Tuning a nanobody against a WxcM-like protein

A tryptophan, the only one in the target, sits on a strand at the site this nanobody covers, among other hydrophobic side chains and polar loops. The target is a bacterial WxcM-like domain-containing protein. Every structure and binding outcome here is computed, and none is measured.

Target sequence: MKPIPKHSDERGFLIEFLREDENILNFKGQVYASTISPGDIRGNHYHNEKTEIFCVLKGKLKVLIQNINSNKVDEFILDGNKEDLDRLLVPPKFAHTFTNIGNEEVILLAWGNKVHNHEDPDQYEFIIKKQ

Starting nanobody: EVQLVESGGGLVQPGGSLRLSCAASGSTFRIISMAWYRQAPGKGRELVAGIILGLDPNYADSVKGRFTISRDNAKNTLYLQMNSLRPEDTAVYYCAFGDIGYNPLTDMKYWGQGTLVTVSS

The predicted pose of the binder on its target:
């Protein structure tokens, strides 16, 4: 995903998280936001059908990613303090773990191409052990 | 390391059809995107069709409704079915794979050598 510009002034900033003219999205599914306290971890799971796109609006988040059929672990940083914000796409069968490595609360914005189903959430535990 | 080999190109008359194949070998566990690009003589390379895992296929406007991208999950093979071919579809067609990263469709990591498609009477 292309990094997206923060349109900033003294009052704050605006971002365009996802645009229809990026030509790789249909906008079915849901958008959600999540907060993560300093030192805390979210995730340790994968999905069988859902693709997600993540962006950090505030704070600094370390993301570990692993295809469940591989022992290779990839590491990414989502940093809300950059001028251009990175977006990270996580497809099905890729486990992911988010760790707040900064001193402030992380605000994580996400889109998923499937609506959450409380009876069948498409969420499977997988703990990533970095080697 | 992933290696990509295209096949199925050739000479065809306007209105004809071709099916391109792209065989991938090596470890594909990091691959999240697959695409066909084309380059006509004297022009830049352009995206024709692409798949990001878990998302619907994407197509250039010029090929929408005529071309279909697909993959064989078991064989790590990418296909492009090209129907109703036109002379402006004449180009070298490249298969490309992208791995997990920030920019899976703008920084394709692995490229095939290309297969020529010529649409001419």
């Amino acid at each position: 995903m292309k990094p997206i510009p923060k349109h900033s002034d003294e009052r704050g900033f605006l971002i365009e998280f996802l645009r229809e003219d990026e030509n790789i999205l249909n906008f079915k599914g849901q958008v959600y936001a999540s907060t993560i306290s300093p030192g805390d971890i979210r995730g340790n799971h994968y999905h069988n059908e859902k693709t997600e796109i993540f962006c950090v609006l505030k704070g600094k988040l370390k993301v570990l990613i692993q295809n469940i059929n591989s022992n290779k672990v990839d590491e990414f940083i989502l940093d809300g303090n950059k001028e251009d914000l990175d977006r990270l796409l996580v497809p099905p069968k890729f486990a992911h773990t988010f760790t707040n490595i900064g001193n402030e609360e992380v605000i994580l914005l996400a889109w998923g191409n499937k609506v959450h189903n409380h009876e069948d959430p498409d969420q499977y535990e997988f703990i990533i052990k970095k080697q | 390391e992933v290696q990509l080999v295209e096949s199925g190109g050739g000479l065809v008359q306007p209105g004809g059809s071709l099916r391109l194949s792209c065989a991938a070998s090596g470890s594909t566990f990091r691959i999240i995107s697959m695409a066909w690009y084309r380059q006509a003589p004297g022009k830049g390379r352009e995206l024709v069709a692409g798949i990001i895992l878990g998302l619907d296929p994407n197509y250039a406007d010029s090929v929408k409704g005529r071309f279909t991208i697909s993959r064989d999950n078991a064989k790590n093979t990418l296909y492009l079915q090209m129907n109703s071919l036109r002379p402006e579809d004449t180009a070298v067609y490249y298969c490309a794979f992208g791995d997990i990263g920030y920019n899976p469709l703008t920084d394709m990591k692995y490229w095939g050598q290309g297969t020529l498609v010529t649409v001419s009477s």

Residues are numbered sequentially along each chain, without an antibody numbering scheme. The nanobody's CDR1 meets the target around Asn67 and Phe94, CDR2 reaches Ile24 and the tryptophan, Trp111, and CDR3 lies near Phe76 and the N-terminus. Each variant is compared with its parent, the best design so far. Mutations are always in the binder.

The first variant combines I32L and L53V. Ile32 in CDR1 rests against the target's Pro91 and Phe94, while Leu53 in CDR2 touches Pro91 and forms a backbone hydrogen bond to Thr51. Predicted binding is far weaker, and the complex cannot be placed reliably. Both mutations preserve hydrophobicity, so shape may matter around Pro91, though either could be responsible.

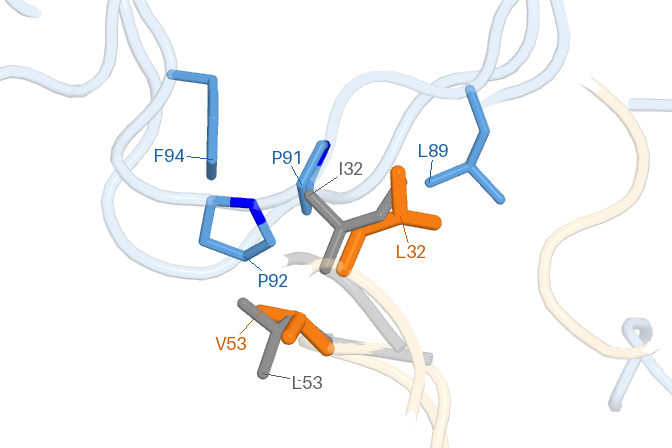
L53V and I32L near the target's Leu89, Pro91, Pro92 and Phe94, with old side chains gray, new ones orange and target residues blue. These views use one predicted model apiece and draw its polar contacts as dashes; some don't hold up in repeat predictions, and the text doesn't count them.

Next come I52L and Y102E. Ile52 in CDR2 contacts the target's Ile24 and Leu89. Tyr102 in CDR3 lies against Phe76 and Asp86 and hydrogen-bonds to the backbones of Met1 and Ile77. The result is a large predicted loss. Leu52 keeps only Leu89, and Glu102 merely grazes Phe76, with the hydrogen bonds gone. A carboxylate may be unwelcome near the target's Asp86.

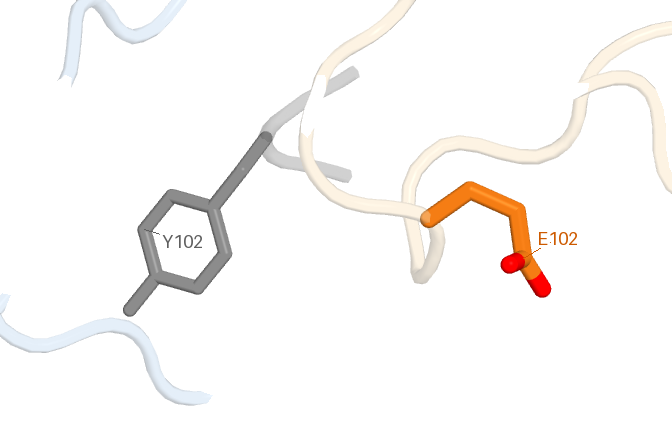
Y102E, with the old binder laid onto the new pose and no target residue close enough to be drawn.

I32V shortens the side chain against the target's Pro91 and Phe94, and G54R replaces a CDR2 glycine whose backbone hydrogen-bonds to Asn113. Together they are predicted to diminish binding severely, leaving no trustworthy model of the complex. Valine may underfill its spot, or arginine may crowd a place suited to glycine.

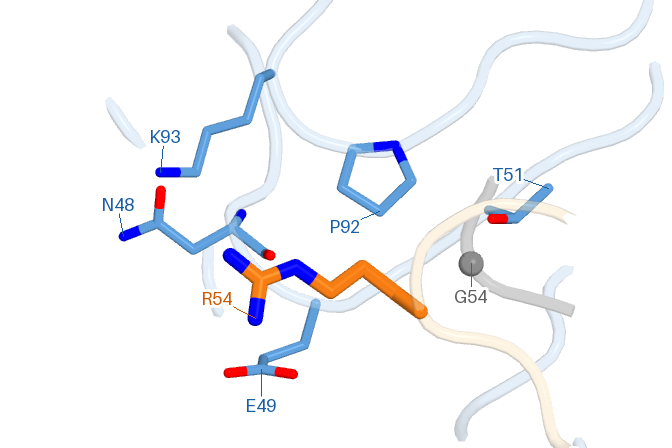
G54R beside the target's Glu49, Thr51, Pro92 and Lys93.

I31L changes a CDR1 residue that only brushes the target's Phe94, and L53T changes the leucine at Thr51 and Pro91. Predicted affinity is about the same, and the parent stays. Leu31 makes no consistent contact, while Thr53 keeps Pro91 but loses the bond to Thr51. Threonine branches as valine does, so branching at position 53 seems unlikely to explain the first variant on its own.

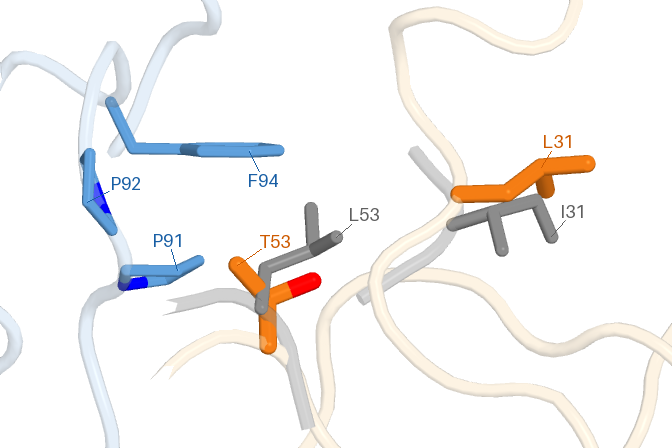
L53T and I31L near the target's Pro91, Pro92 and Phe94.

R30D reverses the charge of a CDR1 arginine that forms a salt bridge with the target's Asp74. N58I replaces a CDR2 asparagine that touches Asn23 and hydrogen-bonds to its backbone. The pair is predicted to boost binding, and both mutations enter the parent. Asp30 hydrogen-bonds to Ser70 and lies against Lys72, which also gains a salt bridge from the binder's Asp99. Ile58 settles against Ile24. Better charge matching around the lysine and added hydrophobic contact could each contribute.

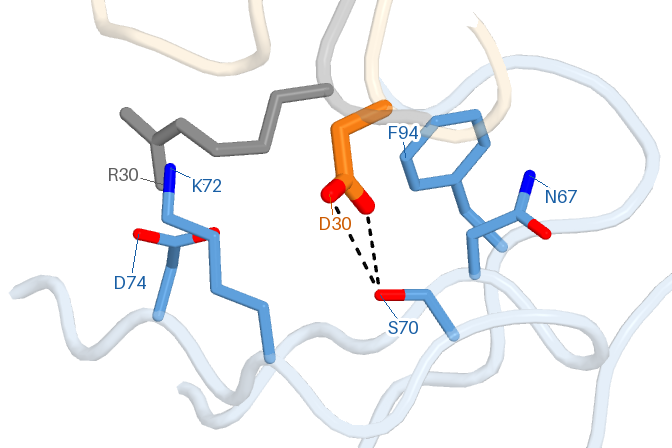
R30D among the target's Asn67, Ser70, Lys72 and Asp74.

On this parent, D30I removes the aspartate beside the target's Ser70 and Lys72, and L105S changes a CDR3 leucine that just reaches Ile24. Predicted affinity is much lower, and the binder's position becomes uncertain. Isoleucine can neither hydrogen-bond through its side chain nor attract a lysine, which may be the cost, although Leu105 could also support its own loop.

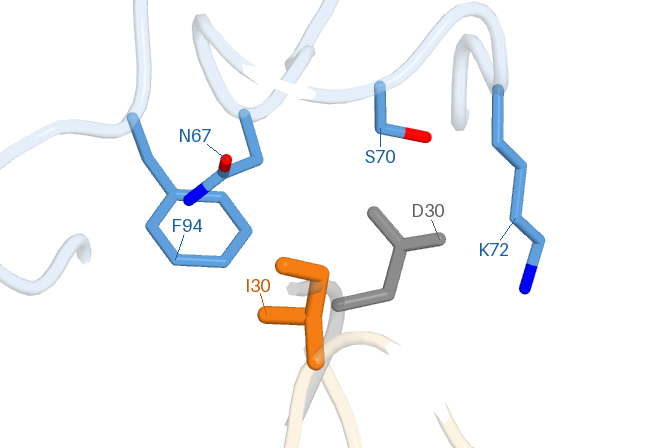
D30I near the target's Asn67, Ser70 and Lys72.

I52K puts a charge where isoleucine meets the target's Ile24 and Leu89. Y102F takes the hydroxyl from the tyrosine that touches Phe76 and Asp86 and bonds to Met1 and Ile77. This variant is predicted to weaken binding greatly, and no dependable complex emerges. Burying lysine among hydrophobic groups is the likelier problem, but the mutations are not tested separately.

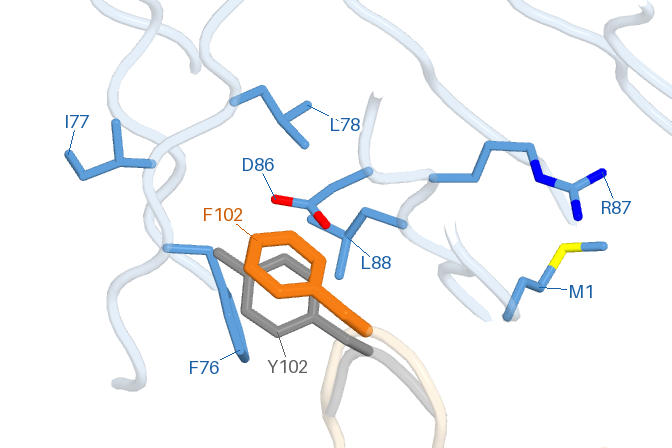
Y102F near the target's Met1, Phe76, Ile77 and Asp86.

D30Y sets an aromatic ring in place of the aspartate at the target's Ser70 and Lys72, while P104I replaces a CDR3 proline that skims Met1. The outcome is a predicted loss. Tyr30 still touches Lys72 but lacks the bond to Ser70, and Ile104 reaches Leu89. That added contact may not repay the loss of a negative charge or of proline's rigidity.

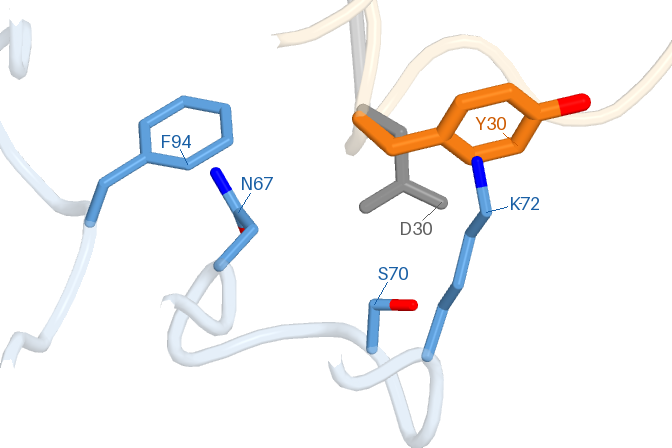
D30Y beside the target's Asn67, Ser70 and Lys72.

Y102R and N103D alter neighbors in CDR3. Tyr102 has its contacts with the target's Met1, Phe76, Ile77 and Asp86, whereas Asn103 now only brushes Met1 and Lys2. Predicted binding is stronger, so both are carried forward. Arg102 retains just the backbone-to-backbone bond with Met1. Asp103 lies against Met1 and Lys2 and hydrogen-bonds to the Lys2 backbone, and an acid plausibly suits this positively charged end of the chain. In CDR1, Asp30 takes over the salt bridge to Lys72 from Asp99.

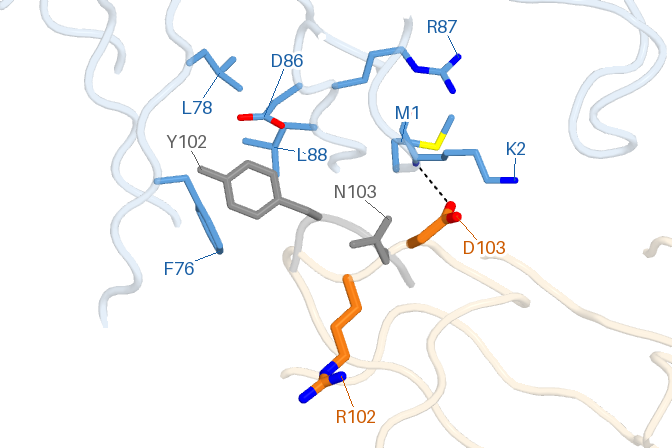
Y102R and N103D near the target's Met1, Lys2, Phe76 and Asp86.

The next variant carries F29D and R102I. Phe29 in CDR1 covers the target's Asn67, Asn69 and Ser70, with a backbone hydrogen bond to Asn67, and Arg102 bonds to Met1 through its backbone. Predicted affinity is lower. Both backbone bonds survive, but the side chain of Asp29 touches only Ser70, and the binder's Pro104 slips off Met1. These contacts do not settle which mutation is costly.

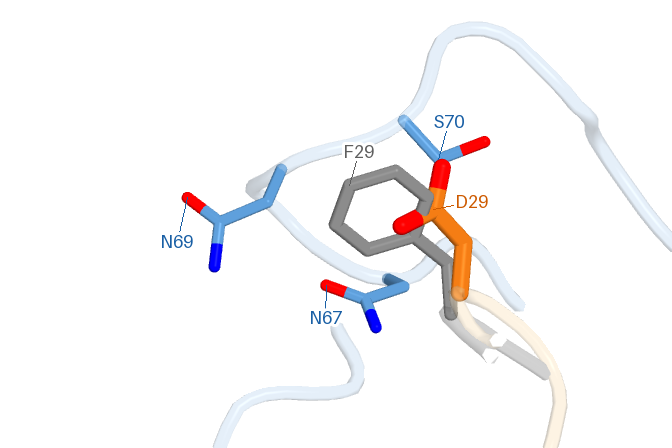
F29D beside the target's Asn67, Asn69 and Ser70.

D30N neutralizes the aspartate that pairs with the target's Lys72 and sits close to the like-charged Asp74. It comes with I32L, at Pro91 and Phe94. The two are predicted to diminish binding. Asn30 trades the salt bridge for a hydrogen bond to Asp74, Leu32 exchanges Phe94 for Leu89, and the binder's Ile100 loses Phe76. Both the missing charge and the shifted hydrophobic fit are plausible causes.

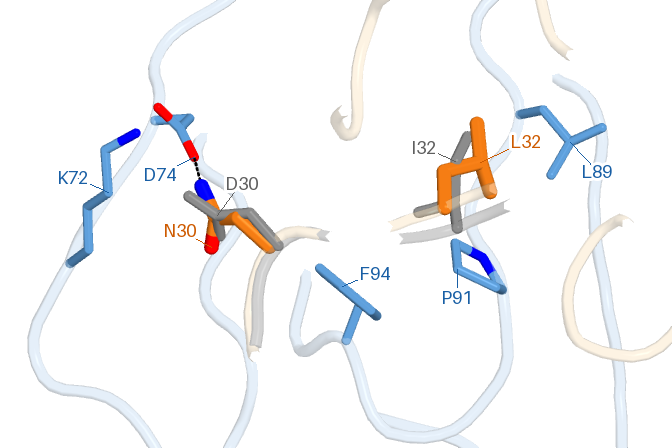
D30N and I32L with the target's Lys72, Asp74, Leu89, Pro91 and Phe94.

I32Q brings a polar amide to the target's Pro91 and Phe94, and G54T adds a branched side chain to the glycine bonded to Asn113. A steep predicted loss follows, without a credible binding arrangement. Glutamine may be a poor partner for those nonpolar rings, and threonine may strain or crowd CDR2.

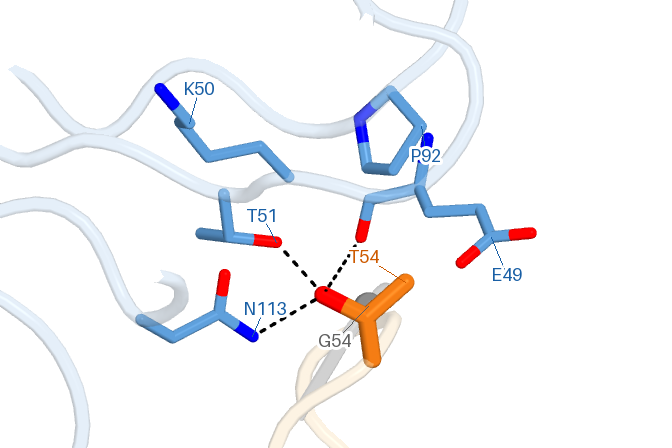
G54T near the target's Glu49, Thr51, Pro92 and Asn113.

L53Y and L55F make two CDR2 leucines aromatic. Leu53 meets the target's Thr51 and Pro91, and Leu55 nestles against Thr51, Trp111 and Asn113. Predicted binding is much weaker. Tyr53 keeps the old contacts and adds Pro92, while Phe55 gives up Asn113 and reaches Leu25 and Leu89. The contacts do not explain the drop, and they show that touching more of the target need not help.

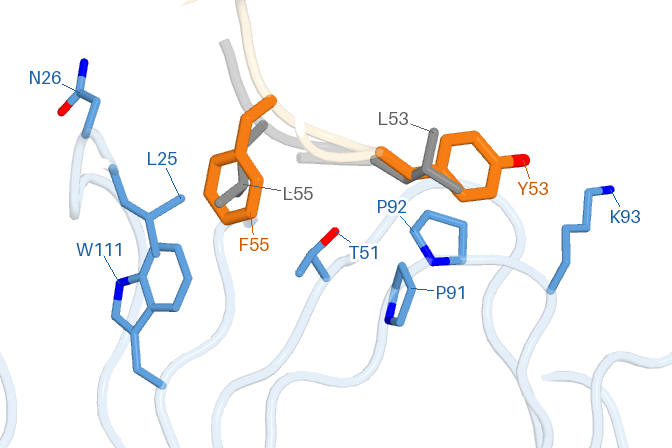
L55F and L53Y among the target's Leu25, Thr51, Pro91, Pro92 and Trp111.

F29N replaces the ring over the target's Asn67, Asn69 and Ser70, and G54P replaces the glycine bonded to Asn113. The combination is predicted to weaken binding sharply. Asn29 keeps the bond to Asn67 and adds one to the Asn69 backbone. Pro54 touches Pro92 but loses Asn113, and the binder's Leu53 and Leu55 both come away from Thr51. Proline restricts the backbone and has no amide hydrogen, so a distorted CDR2 is a reasonable inference.

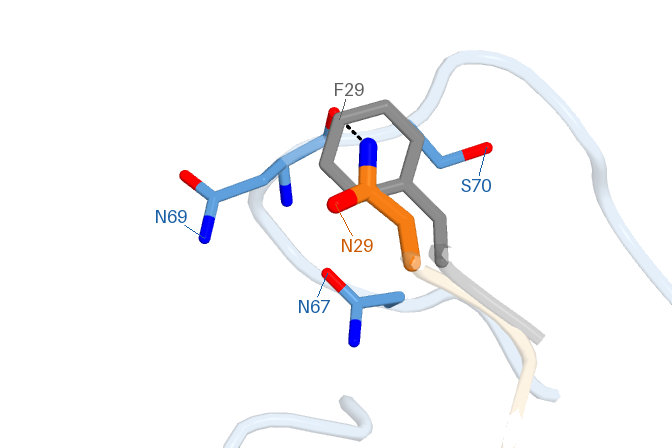
F29N beside the target's Asn67, Asn69 and Ser70.

F29D, at that same stretch from Asn67 to Ser70, is now paired with I31S, which replaces the isoleucine grazing the target's Phe94. This is a predicted gain, and both mutations join the parent. Asp29 keeps the backbone bond to Asn67 and also hydrogen-bonds to Ser70, while Ser31 still only grazes Phe94. The binder's Asp30 sits more snugly against Lys72, though Asp103 loses its bond to Lys2. A more polar CDR1 may suit this polar loop. Since F29D also appears in a predicted loss with R102I, its partner mutation evidently matters.

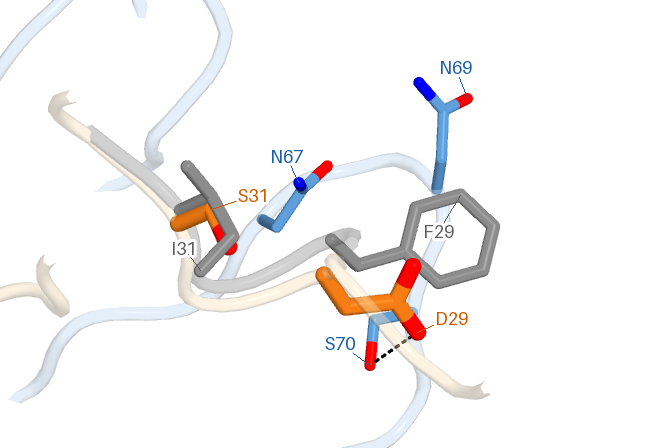
F29D and I31S, with the target's Asn67, Asn69 and Ser70.

I52L and I58S change two isoleucines that contact the target's Ile24, with Ile52 also touching Leu89. Predicted affinity is lower. Leu52 keeps both partners, but Ser58 leaves Ile24 and only skims Asn23, and the binder's Leu55 loses Trp111. Although Pro104 and Leu105 in CDR3 move against Ile24, they probably do not make up for the looser CDR2.

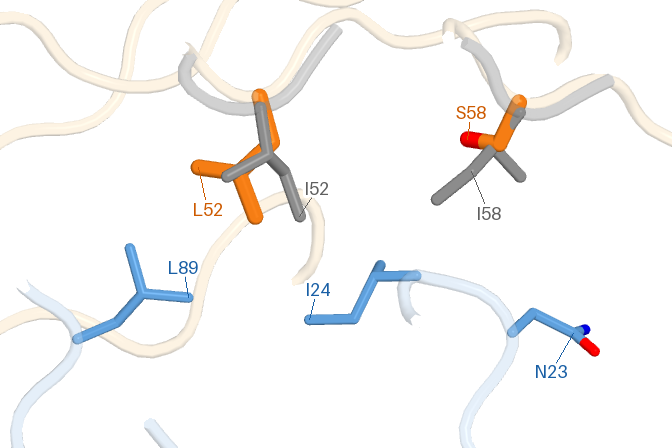
I52L and I58S near the target's Asn23, Ile24 and Leu89.

The best design overall carries F29D, R30D, I31S, N58I, Y102R and N103D. Its predicted binding is far stronger than that of the starting nanobody, and its interface is modelled with confidence.

Final nanobody: EVQLVESGGGLVQPGGSLRLSCAASGSTDDSISMAWYRQAPGKGRELVAGIILGLDPIYADSVKGRFTISRDNAKNTLYLQMNSLRPEDTAVYYCAFGDIGRDPLTDMKYWGQGTLVTVSS

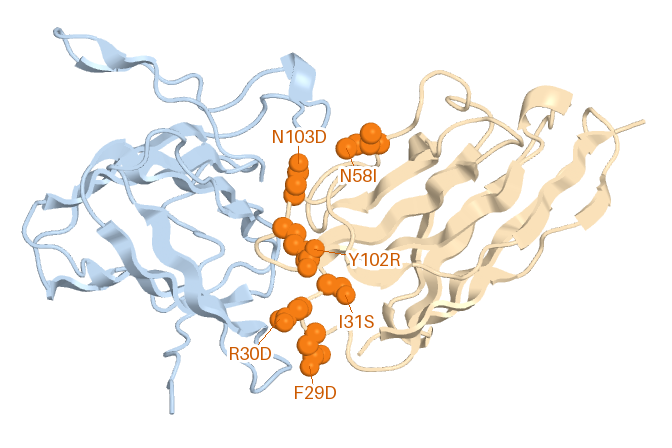
The whole final complex, with the target pale blue, the binder pale orange and side chains that differ from the start as orange spheres.

For this target, the predictions favor aliphatic side chains across the hydrophobic part of the site. The binder's Ile32 covers Pro91 and Phe94, Ile52 and Ile58 meet Ile24, Leu55 lies against Trp111, and Ile100 contacts Ile65 and Phe76. Position 53 keeps leucine at Pro91 and appears to tolerate threonine. Glycine is favored at 54, where the backbone bonds to the target's Asn113.

At the polar edges, the predictions favor aspartate at binder positions 29 and 30, facing the target's Ser70 and Lys72, and at 103, beside Met1 and Lys2. A small polar residue is acceptable at 31. Position 102 needs no aromatic ring, since arginine serves with only a backbone bond to Met1.

The predictions argue against replacing the binder's Ile32, Ile52 or Gly54, even conservatively, against removing the charge at 30, and against aromatic rings at 53 and 55 together. Because every variant changes two residues, these preferences are inferred from pairs, and they are firmest where different pairings agree.